Researcher: A tyrosine on a target strand meets several binder side chains at once. It belongs to glutaminyl-peptide cyclotransferase from Alphaproteobacteria, and the binder is a nanobody.

Target sequence: MALALPAAAPQTPPATPVAAPAPPPVEKPILVHSYPHDSTAFTEGLLIADGALYESTGREGQSVIRQVDLTSGKTLRQATVPDGLFGEGIVAWGPELRSVTWHGGRGFRWSRPGLKKLGEWKYAGEGWAMTDDGHQIILSDGTSRLRFLNPATMAVARTLDVTVNGRPLKYLNELEYIDGQIWANVWMTPYIVRIDPGSGEVKGVVDLSELVARAGVTDRDSVANGIAYDRAKHRIFVTGKNWPELYEIRLNSSVR

Starting nanobody, numbered sequentially: QVQLVESGGGLVQAGGSLRLSCVVSGSIDLNSETGWYRQAPGKQRELVAAIHSVGITKYVDSVKGRFTISKDNAKKTVYLQMNSLKPEDTADYFCNLRNSLSGRRQVWGQGTQVTVSS

Predicted complex (target, then binder):
Amino acid sequence: MALALPAAAPQTPPATPVAAPAPPPVEKPILVHSYPHDSTAFTEGLLIADGALYESTGREGQSVIRQVDLTSGKTLRQATVPDGLFGEGIVAWGPELRSVTWHGGRGFRWSRPGLKKLGEWKYAGEGWAMTDDGHQIILSDGTSRLRFLNPATMAVARTLDVTVNGRPLKYLNELEYIDGQIWANVWMTPYIVRIDPGSGEVKGVVDLSELVARAGVTDRDSVANGIAYDRAKHRIFVTGKNWPELYEIRLNSSVR
Amino acid sequence: QVQLVESGGGLVQAGGSLRLSCVVSGSIDLNSETGWYRQAPGKQRELVAAIHSVGITKYVDSVKGRFTISKDNAKKTVYLQMNSLKPEDTADYFCNLRNSLSGRRQVWGQGTQVTVSS
Repeated sequence: MALALPAAAPQTPPATPVAAPAPPPVEKPILVHSYPHDSTAFTEGLLIADGALYESTGREGQSVIRQVDLTSGKTLRQATVPDGLFGEGIVAWGPELRSVTWHGGRGFRWSRPGLKKLGEWKYAGEGWAMTDDGHQIILSDGTSRLRFLNPATMAVARTLDVTVNGRPLKYLNELEYIDGQIWANVWMTPYIVRIDPGSGEVKGVVDLSELVARAGVTDRDSVANGIAYDRAKHRIFVTGKNWPELYEIRLNSSVR
Repeated sequence: QVQLVESGGGLVQAGGSLRLSCVVSGSIDLNSETGWYRQAPGKQRELVAAIHSVGITKYVDSVKGRFTISKDNAKKTVYLQMNSLKPEDTADYFCNLRNSLSGRRQVWGQGTQVTVSS
């Protein structure tokens, strides 16, 4: 009488090796022009709407949303973020700007260009930055996940998990939608990533390290942050927190 | 404080492969970028590849498609897999760790020699 050994659990055959996808290309942008930027501005949001430049700044008790003259860097008008809250990103939607704050899940609606407070809205967790794809508002919160909001209700309609080289990419910060891709500053790095809005894959990296050096800031909090796109003129602008300049840039490649 | 120890260099025939390792001892800032640089005799040290703690990688054009940088966070080790080696890849290879914001506070390893014979 022979004792049968228990059969080993079936092993899945090794999968045929799949070639690792090529890492996203990294490029340094071409500097087209430098503009003055208020070096006291802790930039948390930047956008162009109808030819006008808008900036949202942070720091508790000091936060504003403002229209800025591109050529001079001077404030044309501003509004104070309520209740001493730490202001974060902004997005233009129709006749409004909408803004978020860092903690407390409180957002605000503002008339544009008048910057009069029109109301509040609420969201879960932290708010870092916003942009839109023409259909939905896109919100970052420093995680690797972007929230897509219904612009009528501001409720989350879907989420997108962002990856680079097969791994979650955290610290997604200031956002802009450019030529079908989500551009995001990566907090505490000199990188802007170009994200495919369907897959969440990073398709390219814009390396701002030479512009960071040109800005000459040494404080650890004075990171690259702020991407504005003039869609009508196809002009891209970048800046950073407490940077003395705002830079107009162009990519060597127009390919994503 | 922070120390970098390279290994994996050696003599290899053209078309061959080597894997360099850089073991990082000590505390690492969250926003560190670890890179491999190389220096051929009489030349300036040049970037070969770098990997940021967030996972973004970059490569010099001459190695794209042939070299792969990767990391193992549990082992605090950064790897450079070098395939399809060419004689012009012959150099001392140095590991570097730097703060990604300013590019300051750099730490260098002592290097490992790679020689590619034809």

Modeller: That is target Tyr191, contacted by binder Glu33, His52 and Ile56. All the complexes here are models, and every binding outcome is a prediction drawn from them.

Researcher: The first round tries Ser53Tyr in CDR2, where the serine has no steady target contact. What happens?

Modeller: Predicted binding is essentially unchanged. The tyrosine finds no lasting partner either, and the starting nanobody remains the working design.

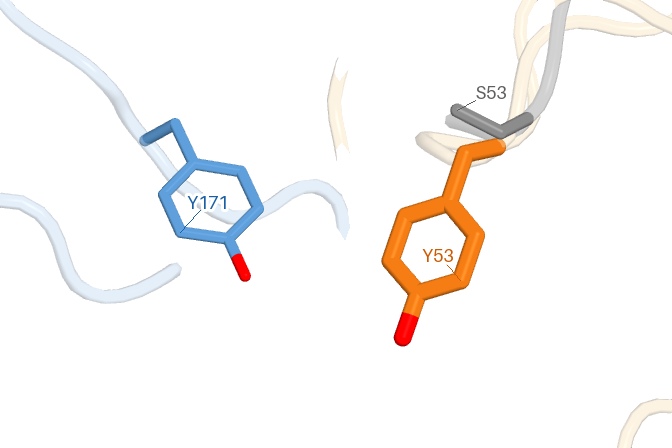
Ser53Tyr with target Tyr171, showing the old side chain in gray, the new one in orange and the target in blue. Throughout, dashed lines are the polar contacts of just the one model drawn; some don't hold up in repeat predictions, and the text doesn't count them.

Researcher: What about Val54Met? This valine nestles among target Leu169, Tyr171, Val186 and Thr189.

Modeller: It scores far below the working design, and the complex cannot be modelled reliably. This largely hydrophobic hollow probably fits a compact side chain better than a long one.

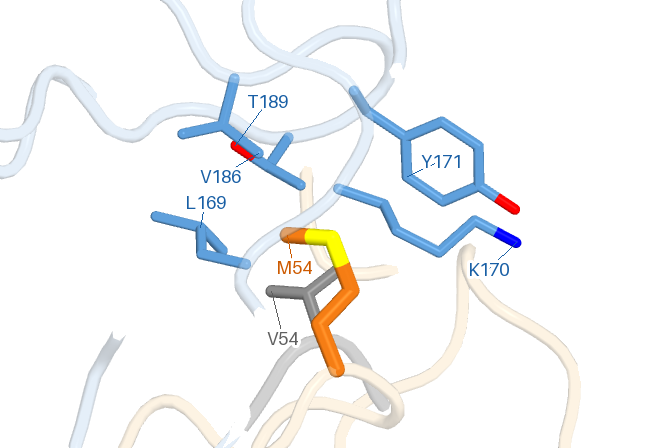
Val54Met overlaid on the earlier pose, with target Leu169, Tyr171, Val186 and Thr189.

Researcher: Next come His52Arg, Gly55Pro and Tyr59Phe. His52 rests against target Thr189 and Tyr191, Gly55's backbone hydrogen-bonds to target Asn165, and Tyr59 lies on target Pro23.

Modeller: The trio is strongly disfavored by the calculation, with no dependable placement. Proline restricts the backbone and lacks an amide hydrogen, which could disturb the Asn165 bond, but no mutation is isolated.

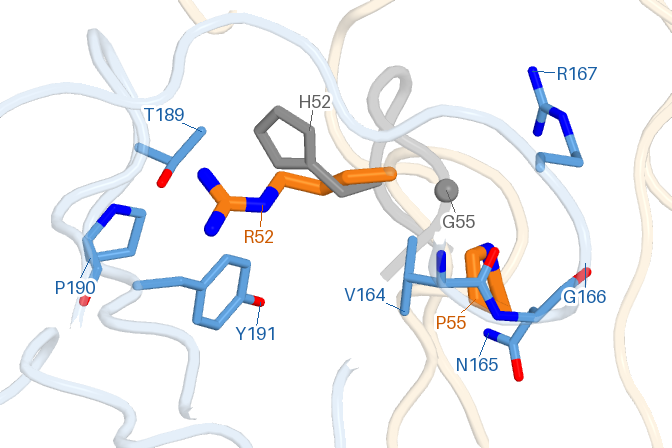
His52Arg and Gly55Pro overlaid on the earlier pose, with target Asn165, Thr189 and Tyr191.

Researcher: And Ser53Tyr with Gly55Arg and Ser100Pro? Ser53 has no partner, Gly55 bonds to target Asn165, and Ser100 in CDR3 grazes target Pro190.

Modeller: Predicted binding is reduced. Arg55 keeps the backbone bond but lies against target Arg167, while Tyr53 and Pro100 make no steady contact. Repulsion between the arginines is plausible, though Pro100 may contribute.

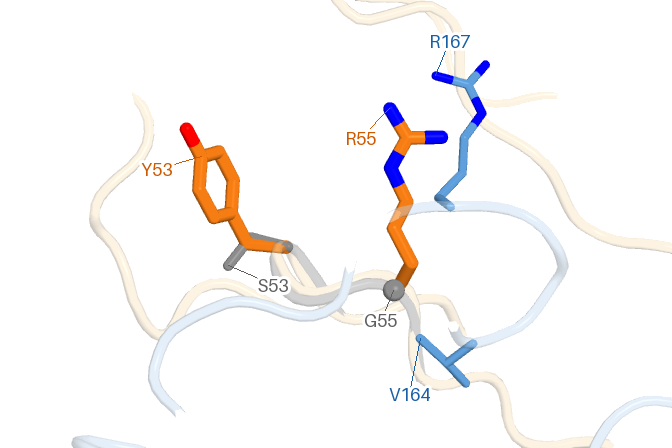
Gly55Arg and Ser53Tyr with target Val164 and Arg167, the old binder overlaid on the new pose.

Researcher: How about Gly55Pro, Thr57Gly and Asn99Gly? Gly55 and Thr57 both hydrogen-bond to target Asn165, while Asn99 has no regular partner.

Modeller: That variant scores far below the working design, and its placement is uncertain. It may undermine both bonds to Asn165, though the three effects cannot be separated.

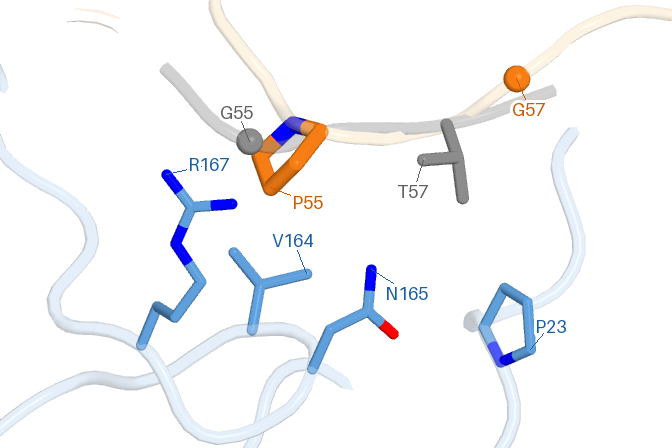
Gly55Pro and Thr57Gly with target Val164, Asn165 and Arg167.

Researcher: What does Gly55Lys do alone, at that same backbone contact with target Asn165?

Modeller: It is predicted to bind much more weakly. The bond survives, but the binder shifts and the lysine sits near target Arg167. As with arginine, like charges probably repel. The working design is still the original.

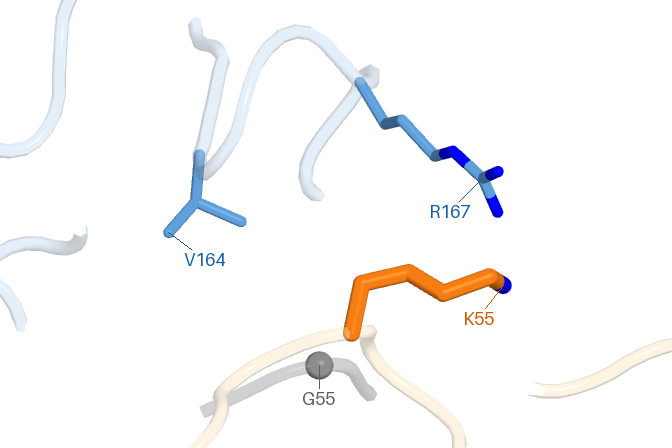
Gly55Lys with target Val164 and Arg167.

Researcher: In CDR1, Asn31 leans on target Met188. How does Asn31Ser fare?

Modeller: Predicted binding is improved, and this becomes the working design. Ser31 only brushes Met188, while binder Lys58 gains a hydrogen bond to target Tyr191. The smaller side chain may let the nanobody settle differently.

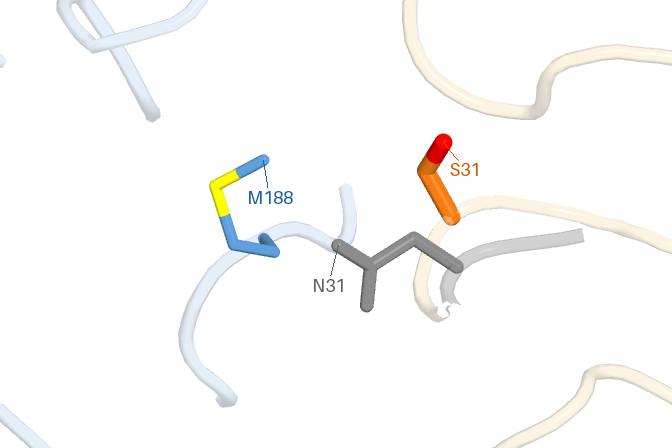
Asn31Ser with target Met188.

Researcher: The next round combines Val54Met, Ile56Ser and Thr57Arg. Val54 occupies the target's hollow, Ile56 covers target Tyr191 and Val205, and Thr57 bonds to target Asn165.

Modeller: It scores far below the working design and yields no trustworthy pose. Val54Met alone did that earlier, so we learn little about the other two mutations.

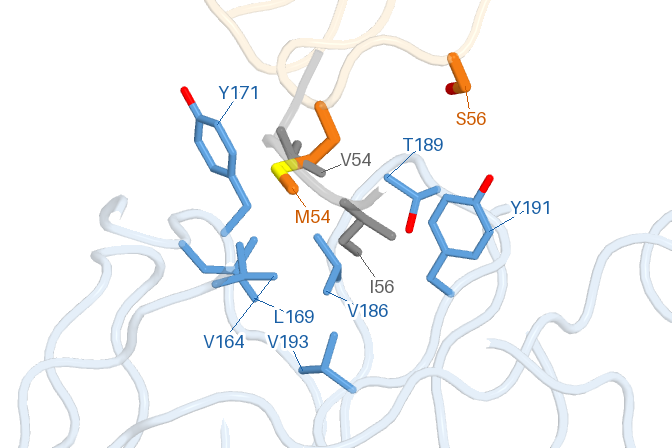
Val54Met and Ile56Ser with target Leu169, Tyr171, Val186, Thr189 and Tyr191.

Researcher: Leu101 in CDR3 sits against target Met188 and Thr189. What about Leu101Pro?

Modeller: The calculation strongly disfavors it. Proline keeps both contacts, binder Asp29 gains a salt bridge to target Arg220, and binder Ser31 presses closer to Met188. However, binder Thr57 loses its bond to target Asn165. The shorter, rigid residue may reseat the nanobody at a cost those gains cannot cover.

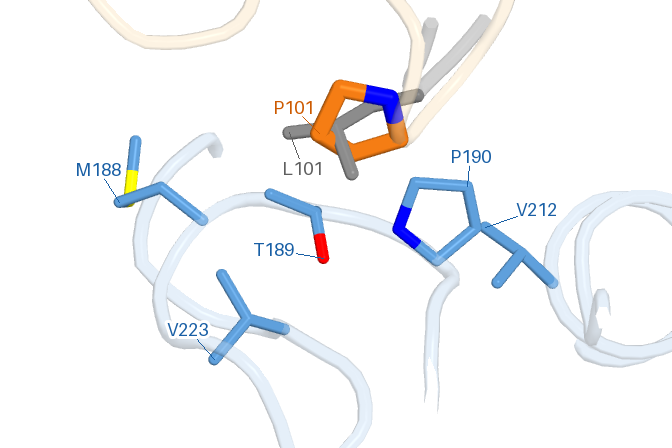
Leu101Pro with target Met188, Thr189 and Pro190.

Researcher: And Leu30Ile, Arg105Asn and Gln106Leu together? In the working design, Leu30 touches target Tyr171, Trp187 and Met188; the two CDR3 residues have no steady partners.

Modeller: This variant is predicted to bind more tightly, so all three mutations enter the working design. Ile30 touches the same residues, and Asn105 and Leu106 stay unengaged. The contacts do not explain the gain or single out a mutation.

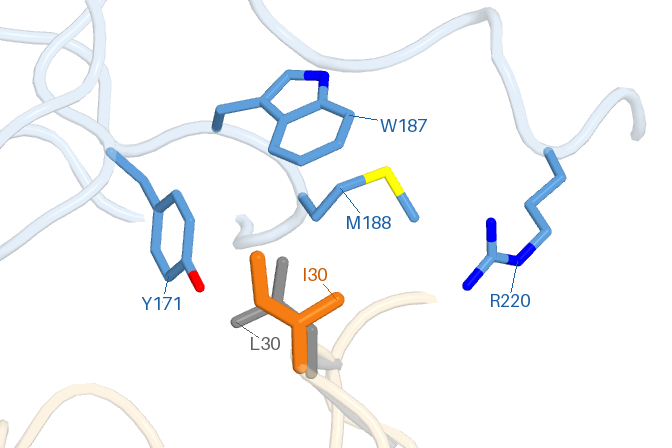
Leu30Ile with target Tyr171, Trp187, Met188 and Arg220.

Researcher: What of Ile30Leu, Ser100Phe and Asn105Arg? Ile30 has those three partners, Ser100 now rests on target Pro190, and Asn105 has none.

Modeller: Predicted binding is greatly reduced. Leu30 retains only target Met188, Phe100 meets Pro190, Arg105 remains unengaged, and binder Leu101 loses target Thr189. Leucine at 30 reached all three partners before, so the bulky phenylalanine may be displacing the loops, but it is not tested alone.

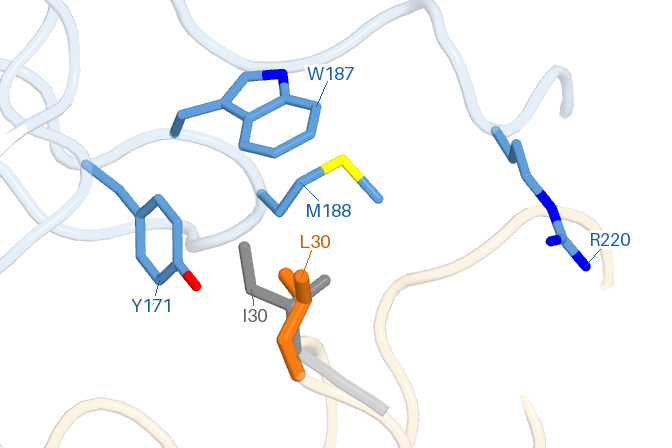
Ile30Leu with target Tyr171, Trp187, Met188 and Arg220.

Researcher: Then Asp29Gly, Glu33Asp and Ser100Arg? Asp29 skims target Arg220, Glu33 hydrogen-bonds to target Tyr191, and Ser100 contacts target Pro190.

Modeller: The combination scores far below the working design, without a reliable pose. The shorter aspartate might fall short of Tyr191, or arginine might crowd Pro190.

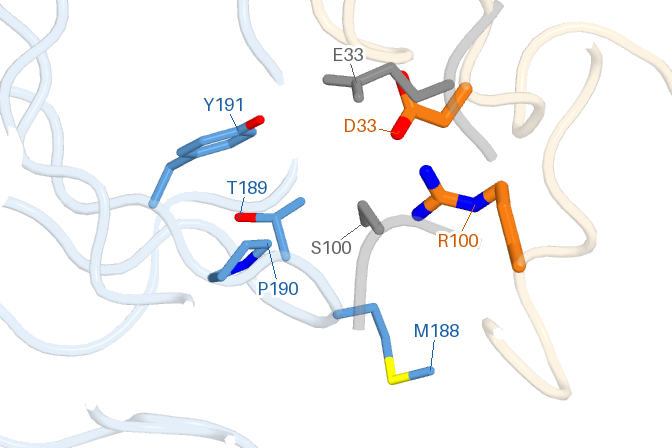
Ser100Arg and Glu33Asp overlaid on the earlier pose, with target Met188, Thr189, Pro190 and Tyr191.

Researcher: And Asp29Gly by itself, at that light contact with target Arg220?

Modeller: Predicted binding is about the same, and the working design keeps Asp29. Glycine has no steady contact, while binder Ser31 gains a hydrogen bond to the backbone of target Met188. The previous round's drop therefore probably involves Glu33Asp, Ser100Arg or both.

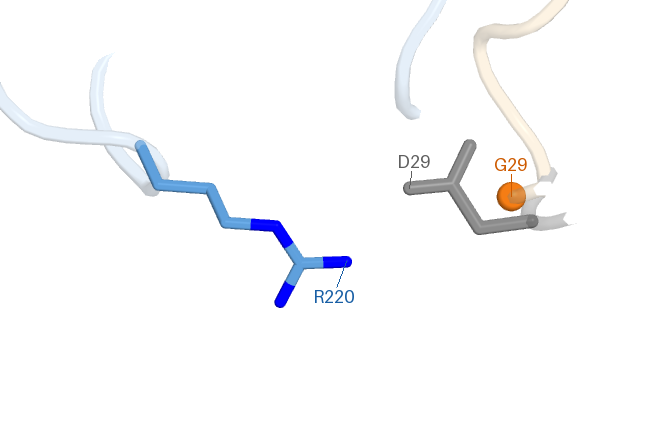
Asp29Gly with target Arg220.

Researcher: How does Leu101Ala fare, where the leucine covers target Met188 and Thr189?

Modeller: It is predicted to bind more weakly. Alanine loses both contacts and merely grazes target Val212. Together with proline, this suggests the position benefits from leucine's reach and shape.

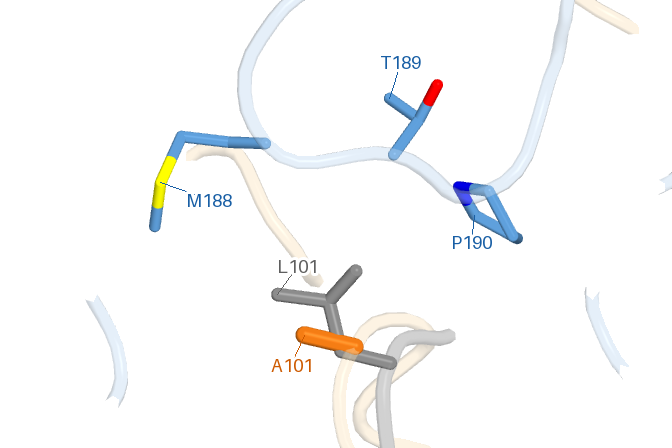
Leu101Ala with target Met188, Thr189 and Pro190.

Researcher: What about Ser31Leu, Lys58Phe and Tyr59Arg? Ser31 brushes target Met188, Lys58 touches target Val26 and bonds to target Tyr191, and Tyr59 lies on target Pro23.

Modeller: They are strongly disfavored by the calculation, and no convincing pose emerges. Phenylalanine cannot make lysine's hydrogen bond, and leucine adds bulk where serine was favored, but the cause is unresolved.

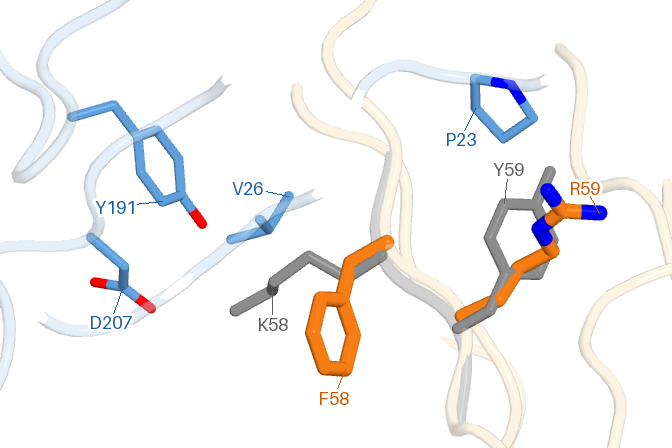
Lys58Phe and Tyr59Arg overlaid on the earlier pose, with target Pro23, Val26, Tyr191 and Asp207.

Researcher: Which design comes out best overall?

Modeller: The one carrying Leu30Ile, Asn31Ser, Arg105Asn and Gln106Leu. It scores far above the start, with a confidently predicted interface.

Its sequence: QVQLVESGGGLVQAGGSLRLSCVVSGSIDISSETGWYRQAPGKQRELVAAIHSVGITKYVDSVKGRFTISKDNAKKTVYLQMNSLKPEDTADYFCNLRNSLSGRNLVWGQGTQVTVSS

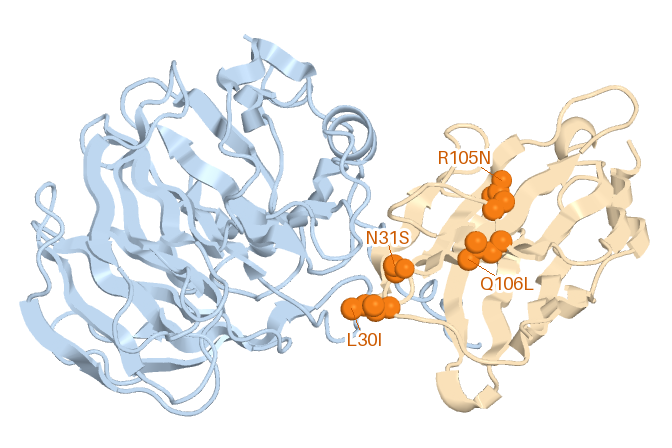
The whole final complex, with the target in pale blue, the binder in pale orange and the side chains that differ from the start as orange spheres.

Researcher: So what does this target want from a binder?

Modeller: The predictions favor hydrophobic side chains of the right size: compact Val54 in the hollow, Leu101 over target Met188 and Thr189, and Ile30 against target Tyr171, Trp187 and Met188. They also favor a small serine at binder position 31, and Gly55 and Thr57 bonding to target Asn165.

Around target Tyr191, the best model has hydrogen bonds from binder Glu33 and Lys58 and packing from His52 and Ile56, while binder Tyr59 and Ser100 meet the target's prolines. These six are changed only in combinations, so their individual needs are less certain.

The predictions argue against methionine at binder position 54, positive charge at 55 beside target Arg167, and alanine or proline at 101. More tentatively, they discourage proline at 55 and large side chains at 100.